Edits to an antibody Fv against an Acetomicrobium nucleotidyltransferase domain

The starting design is an antibody Fv modelled against a polymerase beta nucleotidyltransferase domain-containing protein from Acetomicrobium. Its two chains meet over a target helix, and the heavy chain reaches onward to the neighbouring strands. Every structure and outcome here comes from prediction, and none has been measured.

Target sequence: MDRREELRKTAERCVWVLKDKYKVKKVFLIGSLVTGFIHERSDIDLVVEGLSSDLYIKALTDLWDLLPAGVELNLIPYEDAFESLKEETLKEGELIYG

Starting design: VH: EVQLVESGGGLVQPGGSLRLSCAASGFTFYKYIMNWVRQAPGKGLEWVGQINIQKKYPTTHYAESVKGRFTISRDDSKNSLYLQMNSLKTEDTAVYYCARLRAPDLSFDYWGQGTTVTVSS VL: DIVMTQTPLSLSVTPGQPASISCKSSQSLLDDKGKTYLNWVLQKPGQSPQRLIYEASKRSSGVPDRFSGSGSGTDFTLKISRVEAEDVGVYYCMQTLGLPTFGQGTKLEIK

A model of the two together, with the target as the first chain:
Amino acid sequence: MDRREELRKTAERCVWVLKDKYKVKKVFLIGSLVTGFIHERSDIDLVVEGLSSDLYIKALTDLWDLLPAGVELNLIPYEDAFESLKEETLKEGELIYG
Amino acid sequence: EVQLVESGGGLVQPGGSLRLSCAASGFTFYKYIMNWVRQAPGKGLEWVGQINIQKKYPTTHYAESVKGRFTISRDDSKNSLYLQMNSLKTEDTAVYYCARLRAPDLSFDYWGQGTTVTVSS
Amino acid sequence: DIVMTQTPLSLSVTPGQPASISCKSSQSLLDDKGKTYLNWVLQKPGQSPQRLIYEASKRSSGVPDRFSGSGSGTDFTLKISRVEAEDVGVYYCMQTLGLPTFGQGTKLEIK
């Protein structure tokens, strides 16, 4: 299984937790998994709409339990993102749930 | 040895601004979520806010009492955490601590020594 | 916000006697994986806070075994089996399931 495929499978598992446990509205995949070069330390970048801010850290640590060694996660609440990131997400992001 | 050292406290008038720093050493700073906690004179501990470990997209959360006035940032290349405090009020008078969040158990496992902010006329 | 309520707020104890501090949360701190996000923090006079107990019952490194934490759900207890002079300070419970919140603190003094 190549690295991009492994990271995308991991992202799908993260989305399942966000959907099932945290009842989020939408999840976008952005960054190198959508547009760029994949390397050993590549990130999974998720923009999530509808995650309660008071549950953010708990959600993040639940997702960390799903990550293979060397994989980093950026979990970004859409509601708290800068406008430039919101624009990037809507233009270039891949909607993977919602 | 894990160390967290706050600095930048002082006396400031209401409506003023102040920037606090927290210098970290003895651990891989960029891997840790960092928090600010304050303690008014003779009072208990109050969480102020936190900043995530996301290099490209730092995410912050704040207590309602400081939202819109305080901004948390970090510079991972300098192992430093910052708190920008604007529109200061007398009720912001406190000792300010930085604290490290340990991810597996979500505890604050290390605290700094604190820096004192006094907001008064 | 999850409200944390401590009792008593002040405690005066003869050296060698036990002490017990209660902490109640406005909602369960237990997650679906069986972890409890309740911590005890000690602030000794003139010092910064330090982690004492995490996950409701686990002692931080260097914390004597006379300290024990217990409870689950919404009701938690910190016990000191035999209070010593070095135990004076303010004890806070705090939760990290949501945005962090602290109890009011319990001041422990030697009588």
């Amino acid at each position: 299984m190549d690295r991009r495929e492994e990271l995308r499978k991991t992202a799908e598992r993260c989305v399942w937790v966000l959907k099932d446990k945290y009842k989020v509205k939408k999840v976008f995949l952005i960054g190198s998994l959508v547009t760029g070069f994949i390397h050993e330390r590549s990130d999974i970048d998720l923009v999530v709409e509808g995650l309660s801010s008071d549950l953010y850290i708990k959600a993040l640590t639940d997702l960390w339990d799903l990550l293979p060694a060397g994989v980093e996660l950026n979990l970004i609440p859409y509601e708290d993102a800068f406008e430039s990131l919101k624009e990037e997400t809507l233009k270039e992001g891949e909607l993977i749930y919602g | 040895e894990v160390q967290l050292v706050e600095s930048g406290g002082g006396l400031v008038q209401p409506g003023g601004s102040l920037r606090l720093s927290c210098a970290a050493s003895g651990f891989t700073f960029y891997k840790y979520i960092m928090n600010w906690v304050r303690q008014a004179p003779g009072k208990g501990l109050e969480w102020v806010g936190q900043i995530n470990i996301q290099k490209k997209y730092p995410t912050t959360h704040y207590a309602e009492s400081v939202k819109g006035r305080f901004t948390i940032s970090r510079d991972d290349s300098k192992n430093s955490l910052y708190l920008q405090m604007n529109s200061l009020k007398t009720e912001d008078t406190a000792v300010y601590y930085c604290a490290r969040l340990r991810a597996p158990d979500l505890s604050f496992d290390y605290w700094g020594q604190g820096t004192t902010v006094t907001v008064s006329s | 916000d999850i409200v944390m309520t401590q009792t008593p707020l002040s405690l005066s104890v003869t050296p060698g006697q036990p002490a017990s501090i209660s902490c109640k949360s406005s909602q369960s701190l237990l997650d679906d994986k069986g972890k409890t996000y309740l911590n005890w923090v000690l602030q000794k006079p003139g010092q910064s806070p330090q982690r004492l107990i995490y996950e409701a019952s686990k002692r931080s490194s260097g914390v004597p075994d006379r300290f024990s934490g217990s409870g689950s759900g919404t009701d938690f207890t910190l016990k000191i089996s035999r209070v010593e002079a070095e135990d004076v300070g303010v004890y806070y419970c705090m939760q990290t399931l949501g945005l962090p919140t602290f109890g009011q603190g319990t001041k422990l003094e030697i009588k």

Numbering is sequential along each chain. CDR-H2 lies against target Y56 and the strand residues N74 to P77, with salt bridges to target D43 and D45. Heavy I33 rests on target I57 and W64 in the helix, while the light chain gathers around target D54 and K58. This design is the current lead at the outset.

1. Q: How does a candidate with heavy K56H and Y57V fare? A: It is far inferior by the score. In the current lead, heavy K56 forms salt bridges with target D43 and D45, and heavy Y57 rests on target N74, I76 and L85. The candidate has no reliable pose. A mostly neutral histidine and a short valine probably give up charge pairing and packing, though their effects cannot be separated.

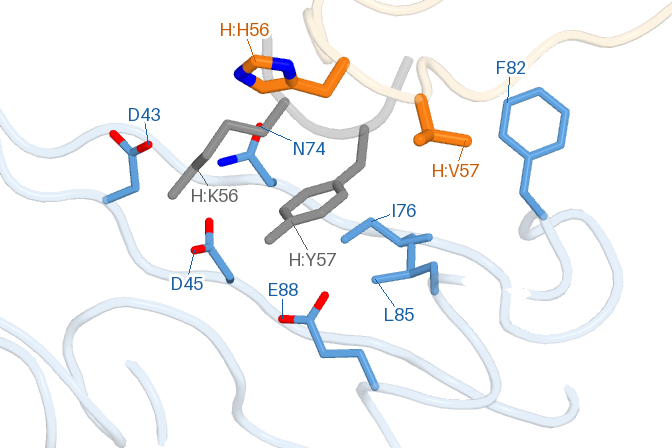
Heavy K56H and Y57V are laid onto the earlier design's pose near target D43, D45, N74, I76 and L85, with old side chains gray, new ones orange and target residues blue. Dashes in these pictures mark polar contacts in a single prediction; the text follows the consensus of the predictions, so the two can differ.

2. Q: What does light L99N do? A: By the score, the candidate is inferior. Light L99 in CDR-L3 lies against target D54. Asparagine is similar in size but polar, and with no dependable model of this complex, the cause stays unclear.

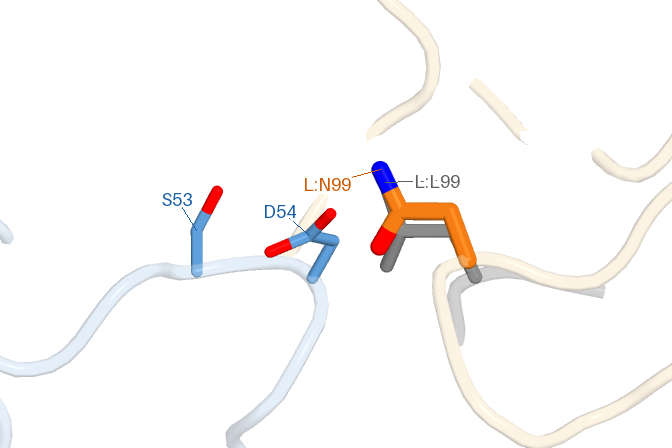
Light L99N is shown beside target S53 and D54.

3. Q: What comes of pairing heavy I33V with N52L? A: The pair is inferior by the score. Heavy I33 in CDR-H1 touches target I57 and W64, and heavy N52 in CDR-H2 hydrogen-bonds to target Y56. The candidate's placement is uncertain, but valine has less reach and leucine's side chain cannot make that bond, so either edit could contribute.

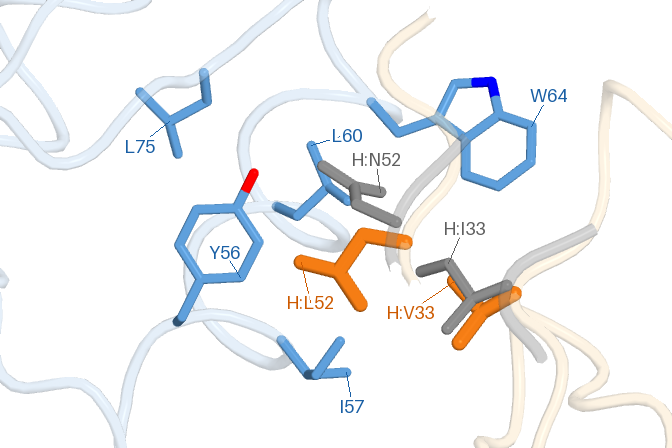
Heavy I33V and N52L are shown with target Y56, I57, L60 and W64.

4. Q: And heavy I33V alone? A: This candidate is also inferior by the score, and its position on the target is unresolved. Valine is just one carbon smaller, which suggests that the hydrophobic patch at target I57 and W64 favors isoleucine's full length.

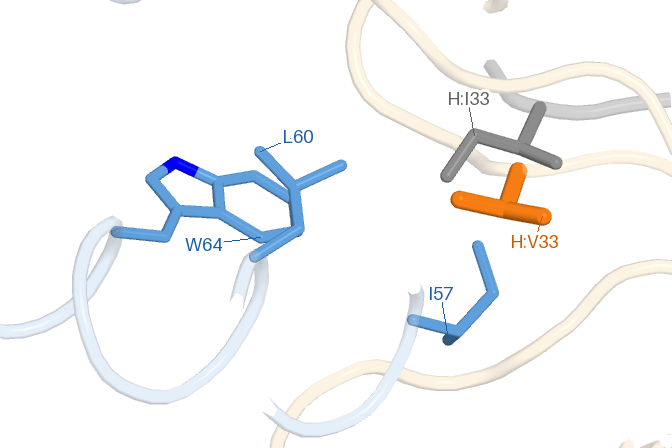
Heavy I33V is shown with target I57, L60 and W64.

5. Q: How does heavy Q54L compare? A: It comes out inferior by the score. Heavy Q54 in CDR-H2 hydrogen-bonds to target Y56 and the backbone of target L75, while lying against target N74 and L75. No trustworthy pose emerges for leucine, whose inability to form those bonds is the likely cost.

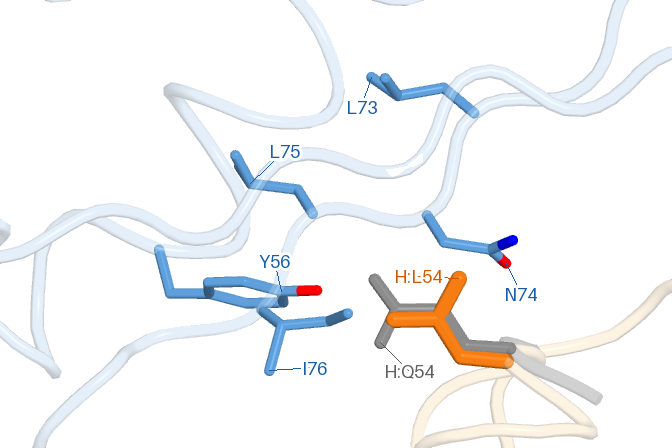
Heavy Q54L is shown among target Y56, N74 and L75.

6. Q: What happens with heavy L106I and light Y37H? A: Together they are far inferior by the score. Heavy L106 in CDR-H3 only grazes target I57, K58 and T61, whereas light Y37 in CDR-L1 presses against target K58. Histidine may cover that lysine less well, but the pose is uncertain and neither edit is tested alone.

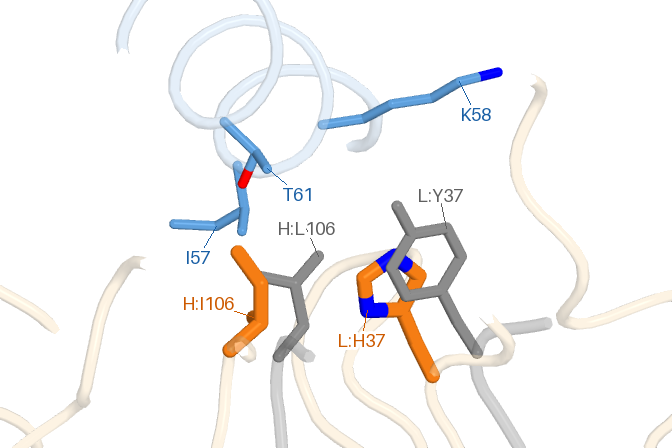
Heavy L106I and light Y37H are shown near target I57, K58 and T61.

7. Q: What does light G98R do? A: The candidate is far superior by the score and becomes the current lead. Glycine at this CDR-L3 position hardly reaches target D54. Arginine forms a salt bridge with it and lies along target D54 and L55, while heavy L106 gains packing against target K58. A long, positive side chain appears well suited to this acidic end of the helix.

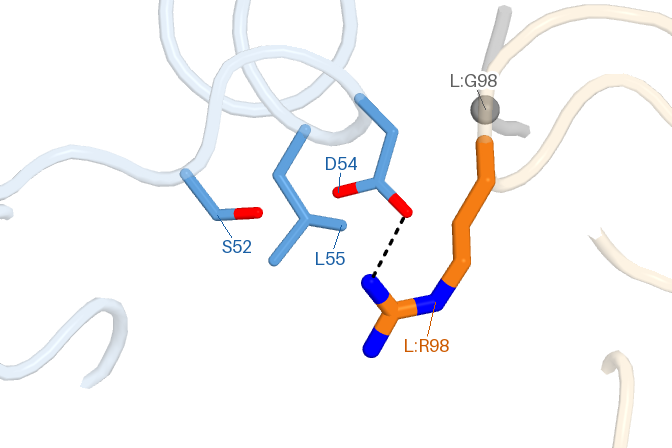
Light G98R is shown with target S52, D54 and L55.

8. Q: How do heavy Y57F and light R98G fare together? A: They are far inferior by the score, with no reliable placement. Glycine removes the arginine that pairs with target D54, and phenylalanine removes a hydroxyl near target N74, I76 and L85. Candidate 7 suggests that the reversal could explain the drop, leaving phenylalanine's share unknown.

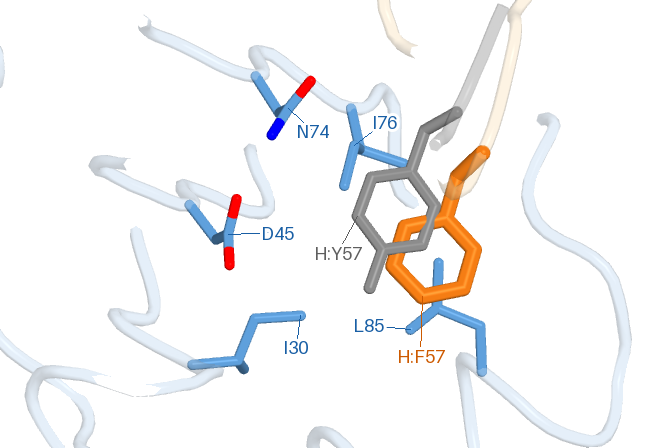
Heavy Y57F is shown with target D45, N74, I76 and L85.

9. Q: What about heavy I33F with K56R? A: By the score, this is far inferior. Phenylalanine keeps target I57 but trades target W64 for L60. Arginine pairs with target D45 alone, where lysine also reaches target D43, and heavy L106 loses its packing on target T61. Both larger side chains may fit poorly, though neither can be singled out.

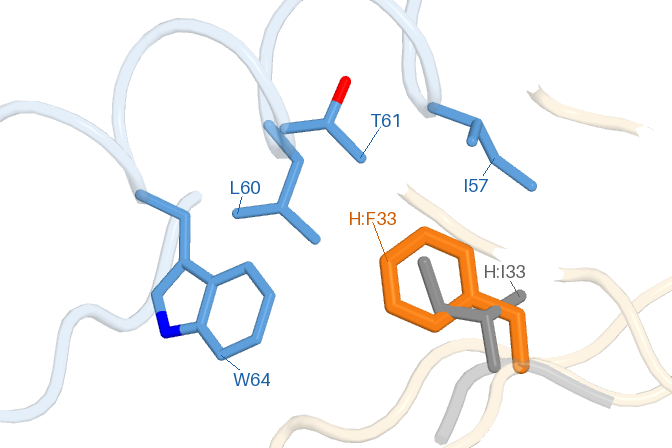
Heavy I33F is shown with target I57, L60, T61 and W64.

10. Q: What follows from light L97S? A: The result is far inferior by the score. Leucine in CDR-L3 leans on target K58, while serine only brushes target D54 and K58. Heavy I33 also loses target W64, and heavy K56 its salt bridge to target D43. Leucine's bulk against the lysine's hydrocarbon stem may help seat the whole Fv.

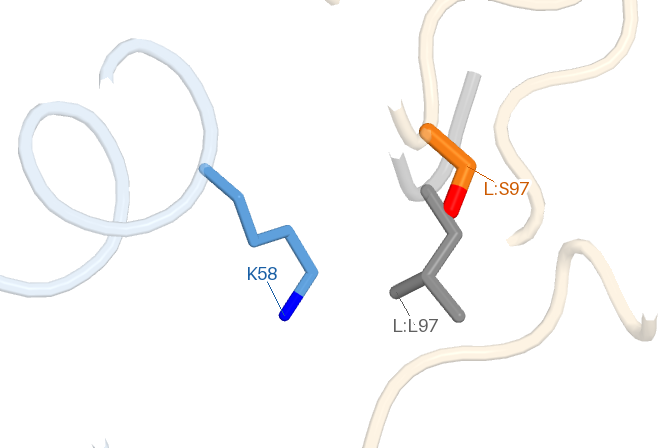
Light L97S is shown beside target K58.

11. Q: How does light L99K compare? A: It is far inferior by the score. Lysine keeps leucine's packing and backbone-to-backbone hydrogen bond with target D54, and adds another backbone hydrogen bond to that residue. These contacts do not explain the drop, but a nearby acid evidently does not guarantee a gain from positive charge.

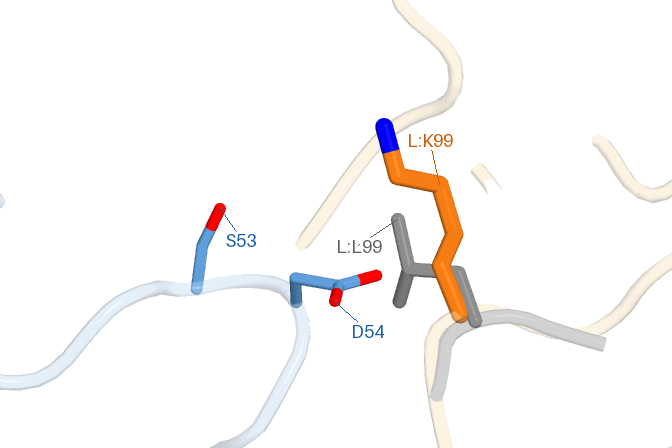
Light L99K is shown beside target S53 and D54.

12. Q: What does heavy Y57M do? A: The edit proves inferior by the score. Methionine keeps target I76 and L85, leaves target N74 and reaches target D80, A81 and F82. Meanwhile, heavy K56 loses its salt bridge to target D43. The flexible chain touches more residues but may position CDR-H2 less well than tyrosine does.

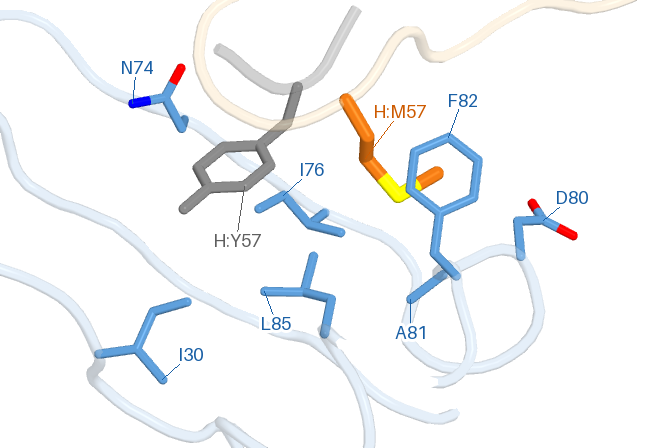
Heavy Y57M is shown among target N74, I76, D80, A81, F82 and L85.

13. Q: What comes of heavy Q54L with L106K? A: The combination is far inferior by the score and lacks a dependable pose. Leucine again cannot supply glutamine's hydrogen bonds to target Y56 and L75. Heavy L106 rests on target K58 and T61 in the current lead, so lysine there might add charge repulsion, although its effect is not isolated.

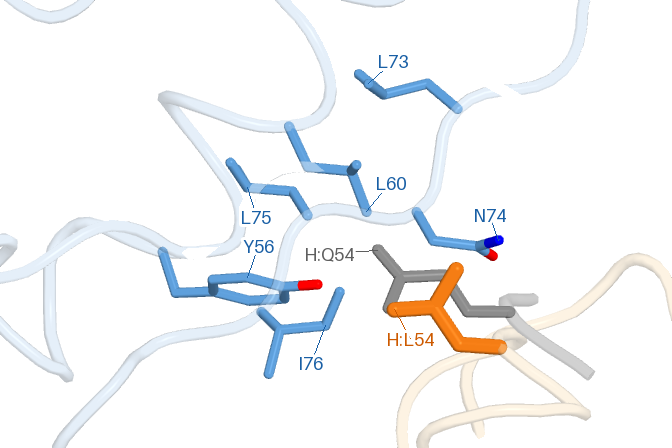
Heavy Q54L is shown with target Y56, L60, N74 and L75.

14. Q: How do heavy I53P and light L99N fare together? A: This candidate is superior by the score, and both edits enter the current lead. Proline in CDR-H2 lies against target W64 as isoleucine does, and asparagine retains the packing and backbone hydrogen bond with target D54. Since light L99N alone is inferior in candidate 2, proline may be helping by stiffening its loop, but it is not tested alone.

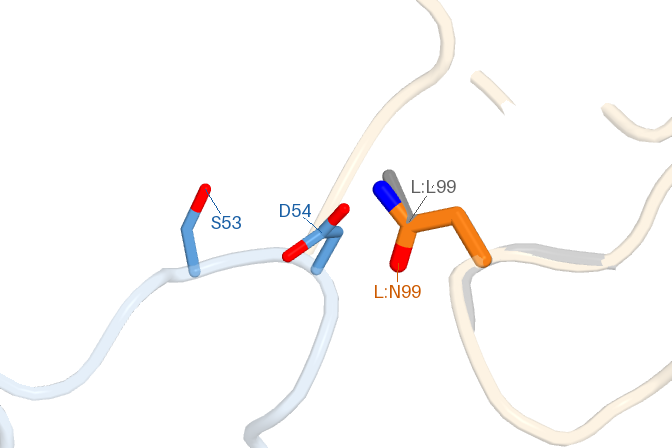
Light L99N is shown near target S53 and D54.

15. Q: What happens with heavy Y30S and light N99L? A: By the score, the pair is superior, giving a new current lead. Heavy position 30 in CDR-H1 makes no lasting target contact with either side chain. The restored light L99 keeps the same contacts with target D54, and heavy K56 loses packing on target D43 while keeping the salt bridge. The contacts neither explain the gain nor assign it to one edit.

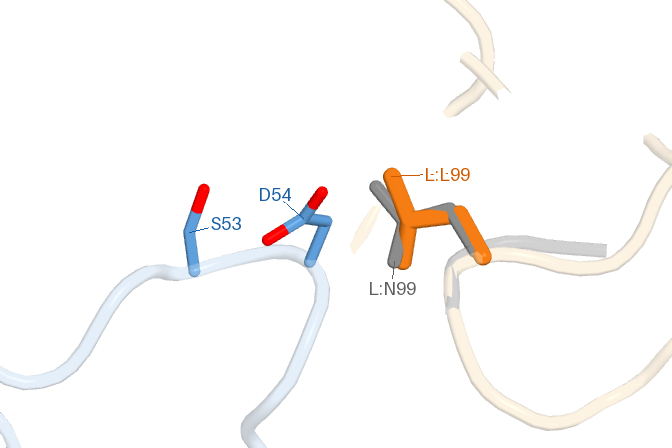
Light N99L is shown near target S53 and D54.

16. Q: What about heavy N52L with Y57F? A: The candidate is far inferior by the score. Leucine touches target Y56, I57 and L60 but lacks asparagine's hydrogen bond to target Y56. Phenylalanine keeps target L85 while leaving target N74 and I76 for F82. Heavy P53 loses target W64, heavy K56 loses its salt bridge to target D45, and heavy L106 shifts from target K58 to I57. Removing both polar groups may unsettle CDR-H2.

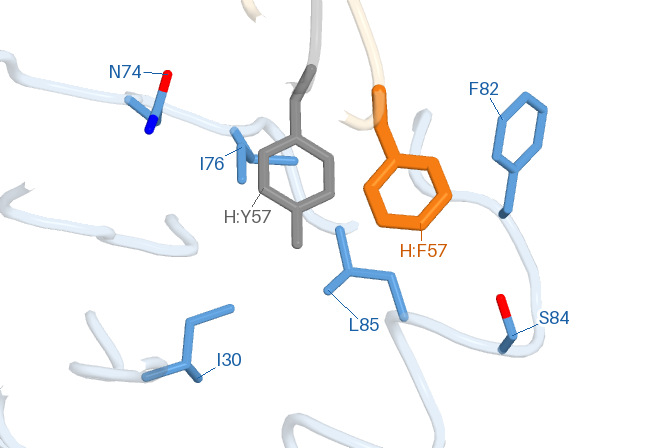
Heavy Y57F is shown with target N74, I76, F82 and L85.

17. Q: How does heavy Y57I compare? A: It is inferior by the score. Tyrosine spans target N74, I76 and L85, whereas isoleucine retains only target L85. The branched side chain seems too short to cover the strand.

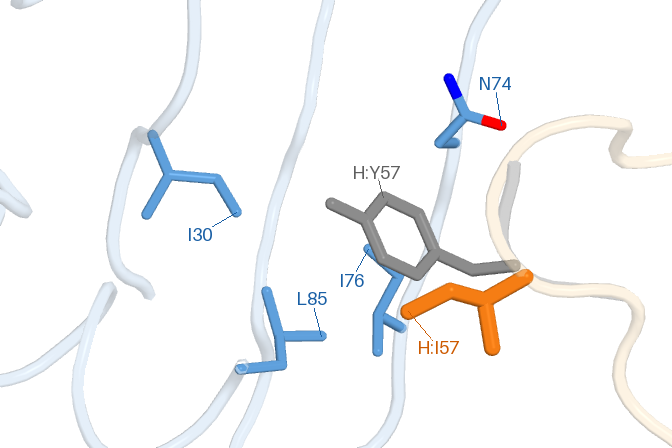
Heavy Y57I is shown with target I30, N74, I76 and L85.

The best design overall is candidate 15, which is far superior to the start by the score and has a confidently predicted interface. It carries heavy Y30S, heavy I53P and light G98R.

Final design: VH: EVQLVESGGGLVQPGGSLRLSCAASGFTFSKYIMNWVRQAPGKGLEWVGQINPQKKYPTTHYAESVKGRFTISRDDSKNSLYLQMNSLKTEDTAVYYCARLRAPDLSFDYWGQGTTVTVSS VL: DIVMTQTPLSLSVTPGQPASISCKSSQSLLDDKGKTYLNWVLQKPGQSPQRLIYEASKRSSGVPDRFSGSGSGTDFTLKISRVEAEDVGVYYCMQTLRLPTFGQGTKLEIK

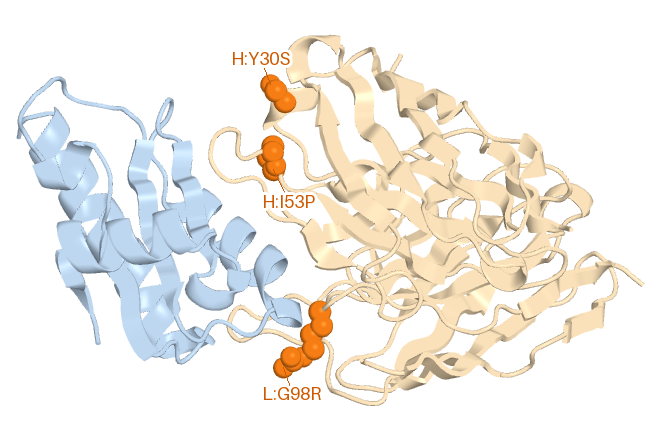
The whole final complex is shown with the target pale blue, the binder pale orange and the side chains that differ from the start as orange spheres.

Along the target helix, the predictions favor arginine at light 98 to pair with target D54, the one gain traced to a single edit. They also favor substantial side chains around target K58, supplied by light Y37, light L97 and heavy L106, and isoleucine at heavy 33 against target I57 and W64. Light D31 and D32 add salt bridges to target K21, with light D31 also reaching target K58.

Toward the strands, the predictions favor heavy N52 and Q54 for hydrogen bonds to target Y56, lysine at heavy 56 to reach both target D43 and D45, and tyrosine at heavy 57 across target N74, I76 and L85. Heavy P53 and S30 are favored together, though their separate roles are unresolved.

The edits to avoid, by these predictions, are shrinking heavy I33 or light L97, putting lysine at light 99, replacing heavy Y57, and swapping the hydrogen-bonding side chains of CDR-H2 for hydrophobic ones.